Q: The target is an Ig-like domain of mouse alpha-protein kinase 2: PERRTLCFLSTLLSQKVPEKSDVVLRCMIAGQPKPEVTWYKNGQAIDLGGTVSSYEFFENQYIHLLHLSCCTQSDAAVYQVSARNCVGMICCSASLEVQ

The starting design is a 94-residue minibinder: GKVYSGNGNVLIKNGKKIPISEIKSEDDLPEKGDIVRATIDDEKRNYEILDVKPKKFKIKSGKYTQYAFQLTVRDIDNPDDEDKEIISDVLIKN

The predicted pose of the binder on its target:
Amino acid sequence: PERRTLCFLSTLLSQKVPEKSDVVLRCMIAGQPKPEVTWYKNGQAIDLGGTVSSYEFFENQYIHLLHLSCCTQSDAAVYQVSARNCVGMICCSASLEVQ
Amino acid sequence: GKVYSGNGNVLIKNGKKIPISEIKSEDDLPEKGDIVRATIDDEKRNYEILDVKPKKFKIKSGKYTQYAFQLTVRDIDNPDDEDKEIISDVLIKN
């Protein structure tokens, strides 16, 4: 199968939301092989196995979501998505403000 | 062919123009035969949807269902051009 450089078809967008909002951080990534994706909150990887009740991760071939339920001030942060395959790595970030 | 993001596109369905980002009902989801108006390579054109590969996922909270689509499309005015793939998704409240 053909190897292709990773690129964002759509990047994360910064958002300002009221408290108790549901928020989706979404990006779309093309490239082959399908990349390994990691999400970060203020520079720290988000622990999939921990007790972070407001997070849901979701992906398919192109689309990667981080869904935050009922946001509070503790969710206000800079979020980053990093995608890596054998060809290279790309990343983008966005801020979430909770009002 | 090449793959493009479609979340900024406009679906033309039964004479109605529905921005993809504003779809709120399963009745308004893209189907084979619908037209999508898309900007590709800085040109806004009308494309016929030739095929839809849907994926449907329930969000853990139970409040939303995500619908993701891979659309195969053909430029109506340039049918000999290479068909294109457009990726879109929407969240619809349950």

How does it sit?

A: It lies across the target's strands. Binder Val3 and Ser5 touch target Leu9, binder Ile87 meets target Tyr62 and Ile63, and binder Phe57 and Gln66 rest against target Phe58. Salt bridges join binder Asp89 and Lys63 to target Arg26 and Asp22, respectively. All structures and binding effects here are computed, not measured, and may be mistaken.

Q: Binder Asp89 pairs with target Arg26 and touches Ile63. How does predicted affinity change with D89V?

A: It falls steeply against the template, meaning the best design so far, here the starting one. No reliable pose emerges, but losing the charge that pairs with arginine is a likely cause.

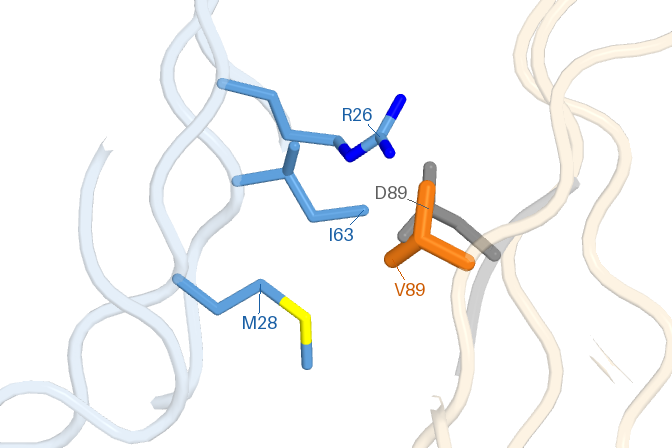
D89V near target Arg26, Met28 and Ile63, with the old side chain gray, the new one orange and target residues blue. Each close-up shows one of several predicted models, with close polar atoms joined by dashes; a bond that most other predictions lack is treated as absent in the text.

Q: Binder Asn7 grazes target Arg26 and Met28, and binder Ala68 grazes target Asn60 and Ile63. Does N7Y with A68M raise binding?

A: It doesn't; it lowers predicted binding. The pose is uncertain, and either larger side chain might crowd the interface.

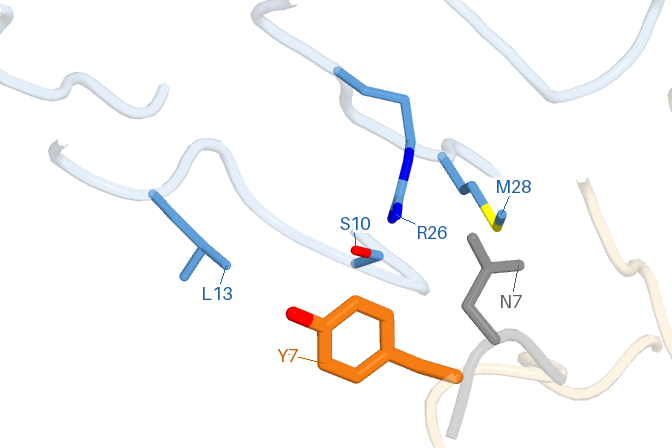
N7Y overlaid on the template's pose, near target Arg26 and Met28.

Q: Binder Ser61 has a backbone hydrogen bond to target Glu56, and binder Leu91 touches target Val24. Might S61K with L91M bind more poorly?

A: Yes, poorer binding is expected. With two replacements and no dependable pose, the cause stays open.

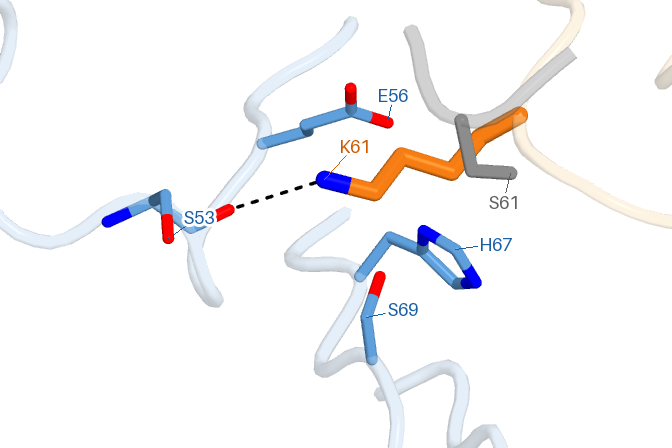
S61K near target Ser53, Glu56 and His67.

Q: Binder Gln66 lies against target Phe58 and Leu65. If we swap in Q66P, does the binder hold on any differently?

A: Yes, its predicted hold weakens. The new contacts are unclear, but proline lacks a backbone amide hydrogen and probably disturbs this strand.

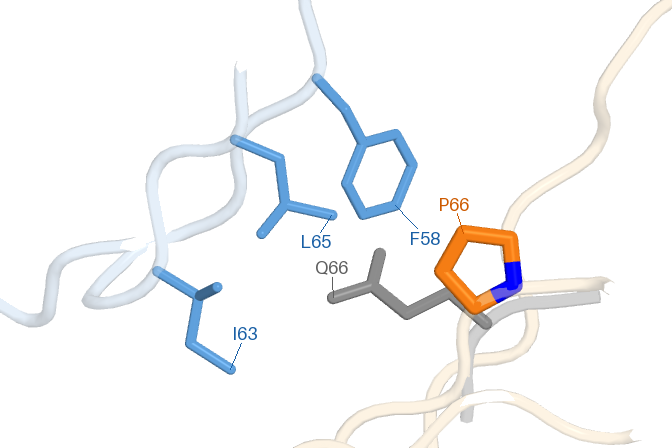
Q66P overlaid on the template's pose, near target Phe58 and Leu65.

Q: Binder Ile59, in a loop, touches target His67, while binder Tyr64 skims target Asp22 and His67. Is I59T with Y64E stronger, weaker or unchanged?

A: Much weaker, by prediction, with no settled pose. Glutamate might repel target Asp22, though its effect can't be separated from threonine's.

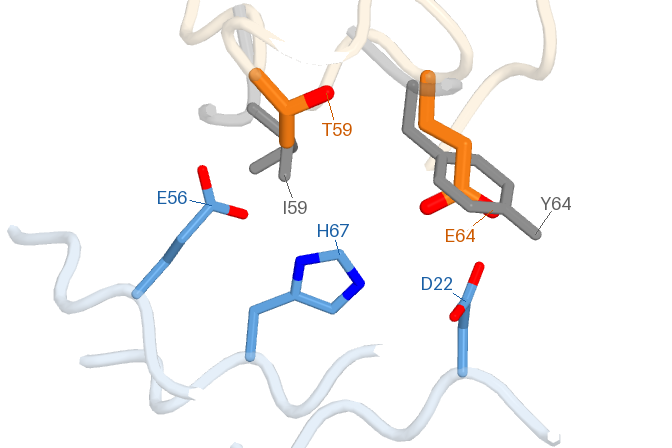
I59T and Y64E overlaid on the template's pose, near target Asp22 and His67.

Q: Binder Ser5 touches target Leu9. What happens to predicted affinity when S5F joins Y64N, which replaces that same lightly engaged tyrosine?

A: It drops sharply, and the binder can't be placed reliably. Phenylalanine may crowd the loop, or asparagine may support the strand less well than tyrosine.

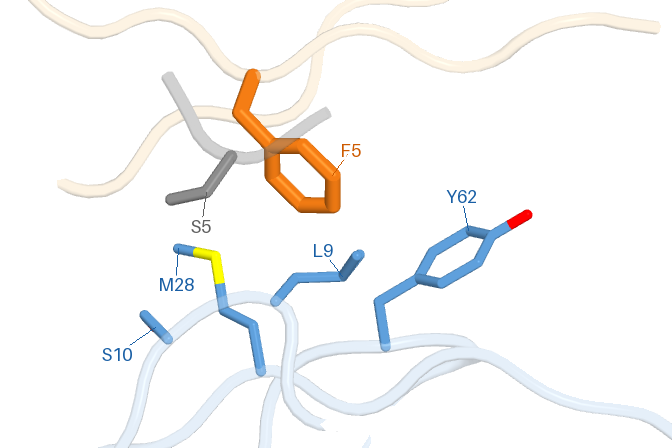
S5F near target Leu9, Ser10 and Tyr62.

Q: Does L91A alone, shortening the binder leucine that rests on target Val24, raise binding?

A: No, it greatly lowers predicted binding. The pose is unresolved, but alanine is plausibly too short to cover the valine.

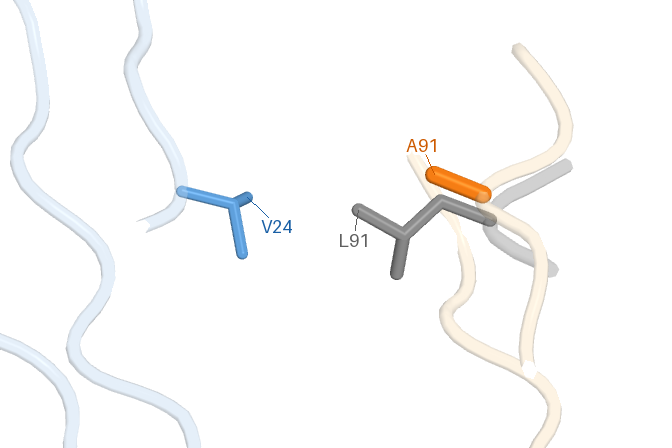
L91A beside target Val24.

Q: D89Y puts an aromatic ring where the binder's aspartate pairs with target Arg26. Might this design bind more poorly?

A: Yes, far poorer binding is expected, with no trustworthy pose. As with valine, the missing negative charge may be responsible.

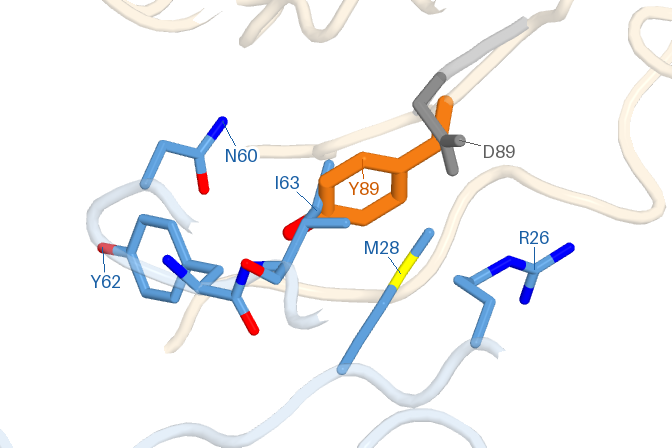
D89Y overlaid on the template's pose, near target Arg26, Tyr62 and Ile63.

Q: Binder Asn7 sits just within reach of target Arg26 and Met28, and binder Ile87 nestles against target Tyr62 and Ile63. Does N7D with I87N alter the hold?

A: Yes, it is predicted to loosen greatly. No clear pose results. A polar asparagine probably suits that hydrophobic patch poorly, although N7D could contribute.

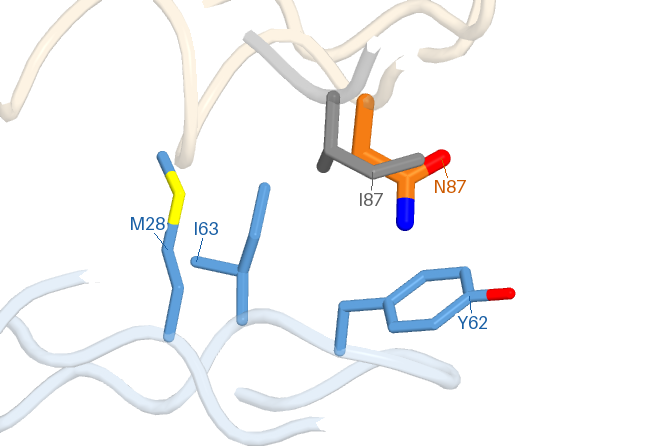
I87N overlaid on the template's pose, near target Met28, Tyr62 and Ile63.

Q: D89N turns the binder's acid facing target Arg26 into an amide. Stronger binder, weaker binder or no change?

A: A far weaker binder is predicted, its placement uncertain. Asparagine keeps nearly the same shape, which suggests that the charge itself matters.

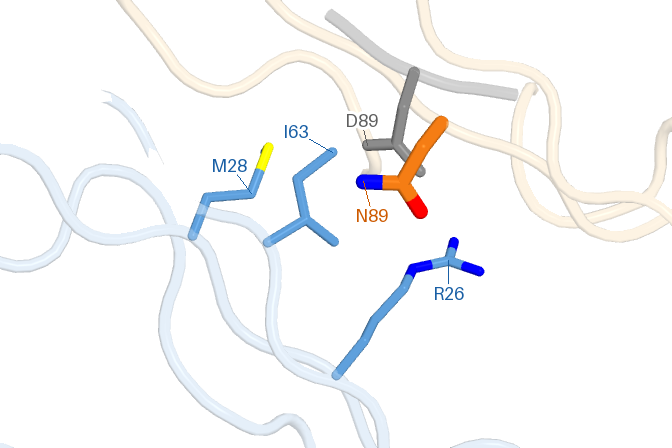
D89N near target Arg26, Met28 and Ile63.

Q: D89R with L91I changes the binder's partners for target Arg26 and Val24. Describe the change in predicted affinity.

A: It falls a long way. The contacts can't be assigned, but two facing arginines would likely repel. The isoleucine's own effect is unknown.

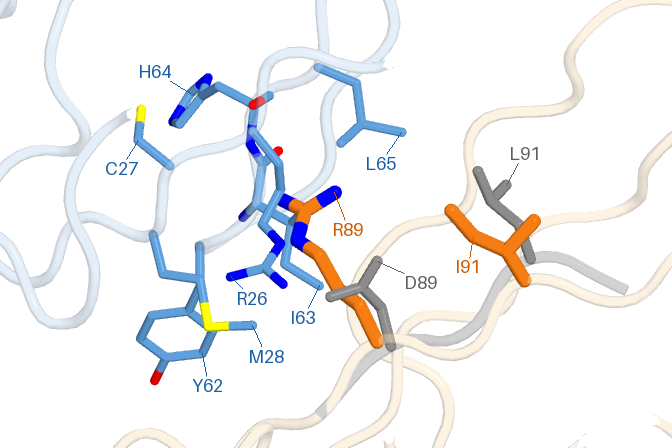
D89R and L91I overlaid on the template's pose, near target Arg26, Ile63 and Leu65.

Q: Binder Lys60 touches target Glu56 and makes a backbone hydrogen bond to it. Does K60F raise binding when combined with D89S, at the salt bridge to target Arg26?

A: It doesn't; predicted binding declines, with no firm pose. Serine can't supply the charge, which may explain it, though K60F may also matter.

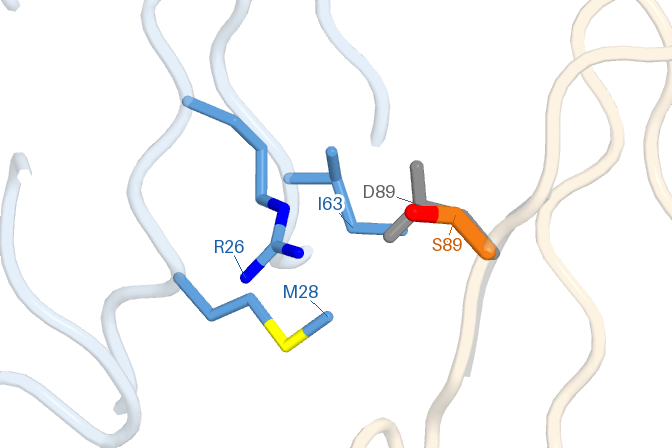
D89S overlaid on the template's pose, near target Arg26 and Ile63.

Q: Binder Phe57 leans on target Phe58. Might F57Y, again with D89S opposite target Arg26, bind more poorly?

A: Yes, poorer binding is expected. The pose is doubtful, and the lost salt bridge is again a suspect. The starting design remains the template.

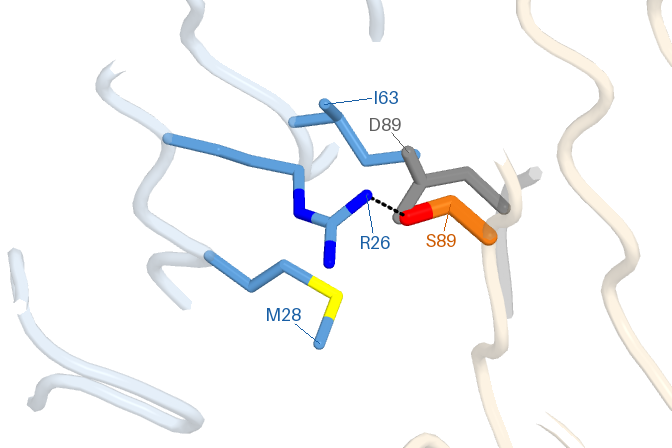
D89S near target Arg26, Met28 and Ile63.

Q: Binder Lys55 sits on a strand without any consistent target contact. If we swap in K55E, does the hold change?

A: Yes, the binder is predicted to hold on far better, and this becomes the template. Glu55 lies against target Phe57, Phe58 and Glu59, and hydrogen bonds to the backbone of target Phe58, Glu59 and Asn60. A carboxylate can accept bonds from backbone amides, as lysine cannot, which probably anchors it.

The pose also shifts. Binder Phe57 leaves target Phe58 for target Tyr55 and Phe57, binder Ile59 reaches target Tyr55, and binder Ser61 loses its backbone bond to target Glu56.

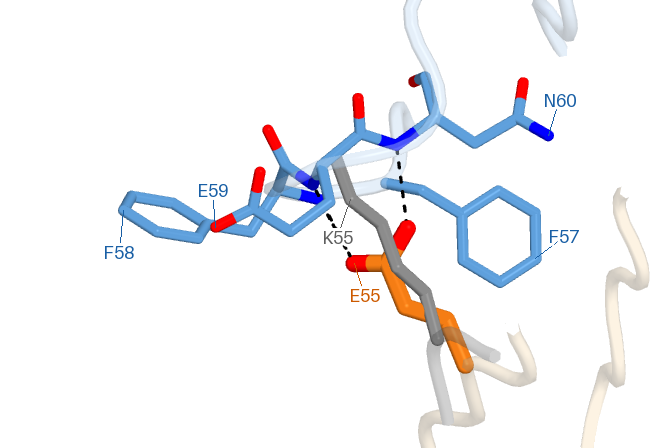
K55E near target Phe57, Phe58, Glu59 and Asn60.

Q: Binder Gln66 now touches target Phe57 and Leu65, while binder Val90 has no lasting target contact. Is Q66H with V90I stronger, weaker or unchanged?

A: Stronger, by prediction, so both join the template. His66 keeps the same partners, and Ile90 still makes no regular contact. Elsewhere, binder Asn7 settles against target Arg26, and binder Ala68 against target Asn60. The histidine ring may fit more snugly, or isoleucine may steady its strand; neither can be credited alone.

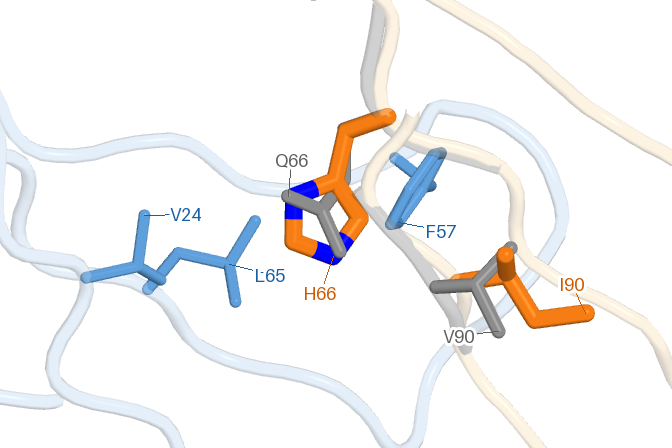
Q66H and V90I with target Val24, Phe57 and Leu65.

Q: Binder Val3 touches target Leu9 and Tyr62, and binder Glu55 bonds to the target backbone from Phe58 to Asn60. What does V3A with E55K do to predicted affinity?

A: It falls heavily. Ala3 keeps only target Tyr62, and Lys55 merely brushes target Asn60. The pose moves, and binder Phe57 and Ile59 lose packing. Undoing the glutamate's bonds likely explains much of this, though V3A may add to it.

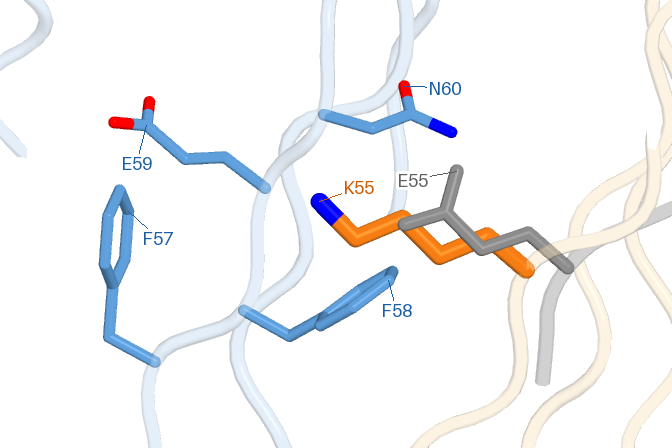
E55K near target Phe57, Phe58, Glu59 and Asn60.

Q: E55Q neutralizes that backbone-bonding glutamate, and I59V trims the binder isoleucine touching target Tyr55 and His67. Does the pair raise binding?

A: No, predicted binding is much lower. Gln55 still touches target Phe57 and Phe58 but lacks the hydrogen bonds, and Val59 retains only target His67. In the shifted pose, binder Ser5 gains a bond to the backbone of target Leu9, while binder Lys60 loses its backbone bond to target Tyr55. The carboxylate seems important, although this design doesn't isolate it.

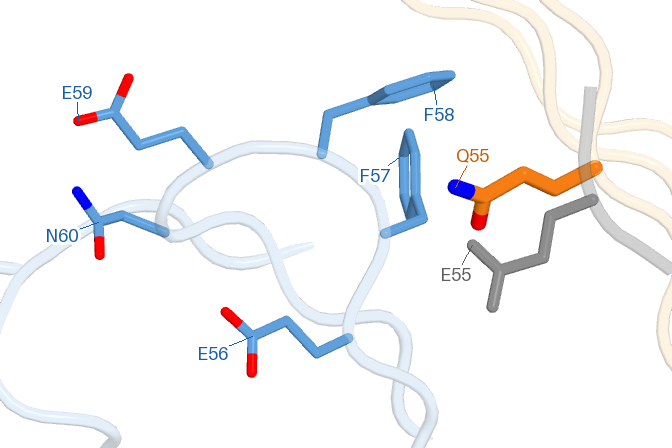
E55Q near target Phe57, Phe58, Glu59 and Asn60.

Q: Binder Ile59 rests on target Tyr55 and His67, and binder Leu91 now only grazes target Val24. Might I59S with L91T bind more poorly?

A: No, it is expected to bind better, and both enter the template. Ser59 hardly reaches its old partners, while Thr91 sits against target Val24. Binder Tyr64 gains target His67, binder His66 gains target Tyr55, and binder Asn7 trades target Arg26 for Met28. Binder Glu55 lets go of target Glu59. Smaller side chains may let their neighbors settle closer, but either replacement could be responsible.

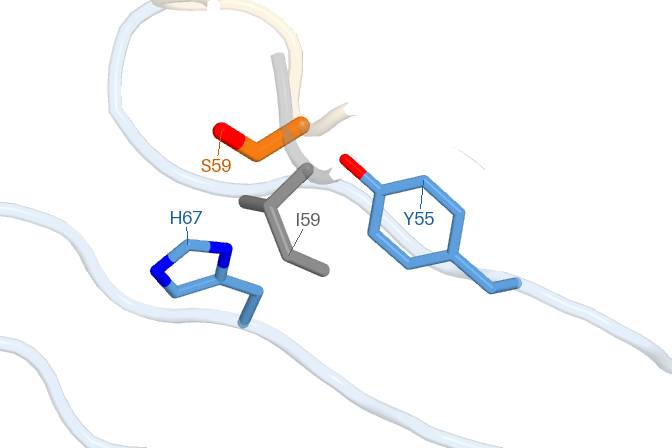
I59S near target Tyr55 and His67.

Q: Binder Lys58, on a strand, has only glancing contact with target Tyr55. Does swapping in K58Y change the hold?

A: Yes, the predicted hold weakens, so the template stays. Tyr58 makes the same faint contact, while binder Asn7, His66 and Asp89 lose target Met28, Phe57 and Leu65, respectively. The local contacts don't explain those losses.

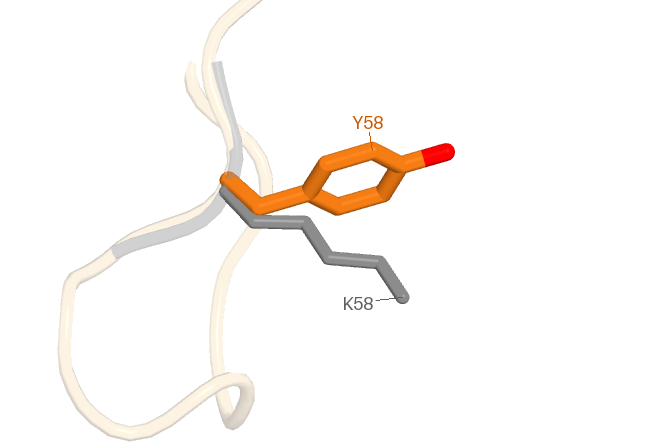
K58Y, with no target residue close enough to be drawn.

Q: Which design comes out best overall?

A: The one carrying K55E, I59S, Q66H, V90I and L91T, with a confidently modelled interface and far better predicted binding than the start: GKVYSGNGNVLIKNGKKIPISEIKSEDDLPEKGDIVRATIDDEKRNYEILDVKPEKFKSKSGKYTHYAFQLTVRDIDNPDDEDKEIISDITIKN

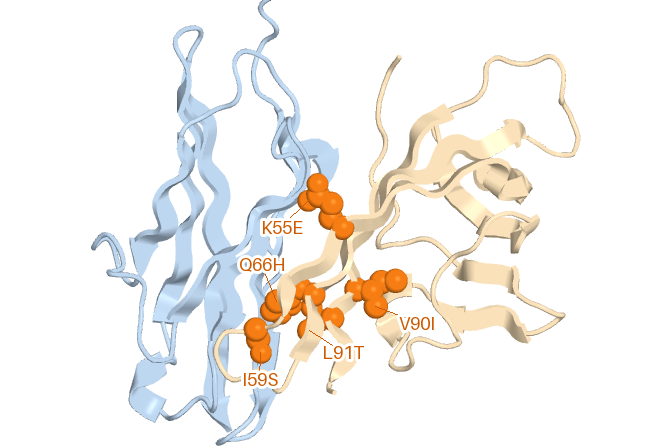
The final complex, with the target pale blue, the binder pale orange and side chains that differ from the start as orange spheres.

Q: What does this target want from a binder?

A: The predictions favor two acidic anchors: binder Glu55 at the backbone of target Phe58, and binder Asp89 paired with target Arg26. Around them, they favor rings and hydrophobic packing. Binder Phe57 and His66 meet target Tyr55 and Phe57, with His66 also hydrogen bonding to target His67. Binder Tyr64 covers target Asp22 and His67, and binder Ile87 lies against target Met28, Tyr62 and Ile63. A small serine at binder position 59 is favored together with threonine at 91, which reaches target Val24.

In the binder, the predictions argue against removing either anchor's charge, or placing proline at 66, alanine at 91 or tyrosine at 58. Asparagine at 87 and glutamate or asparagine at 64 also look unfavorable, though that evidence comes only from paired replacements.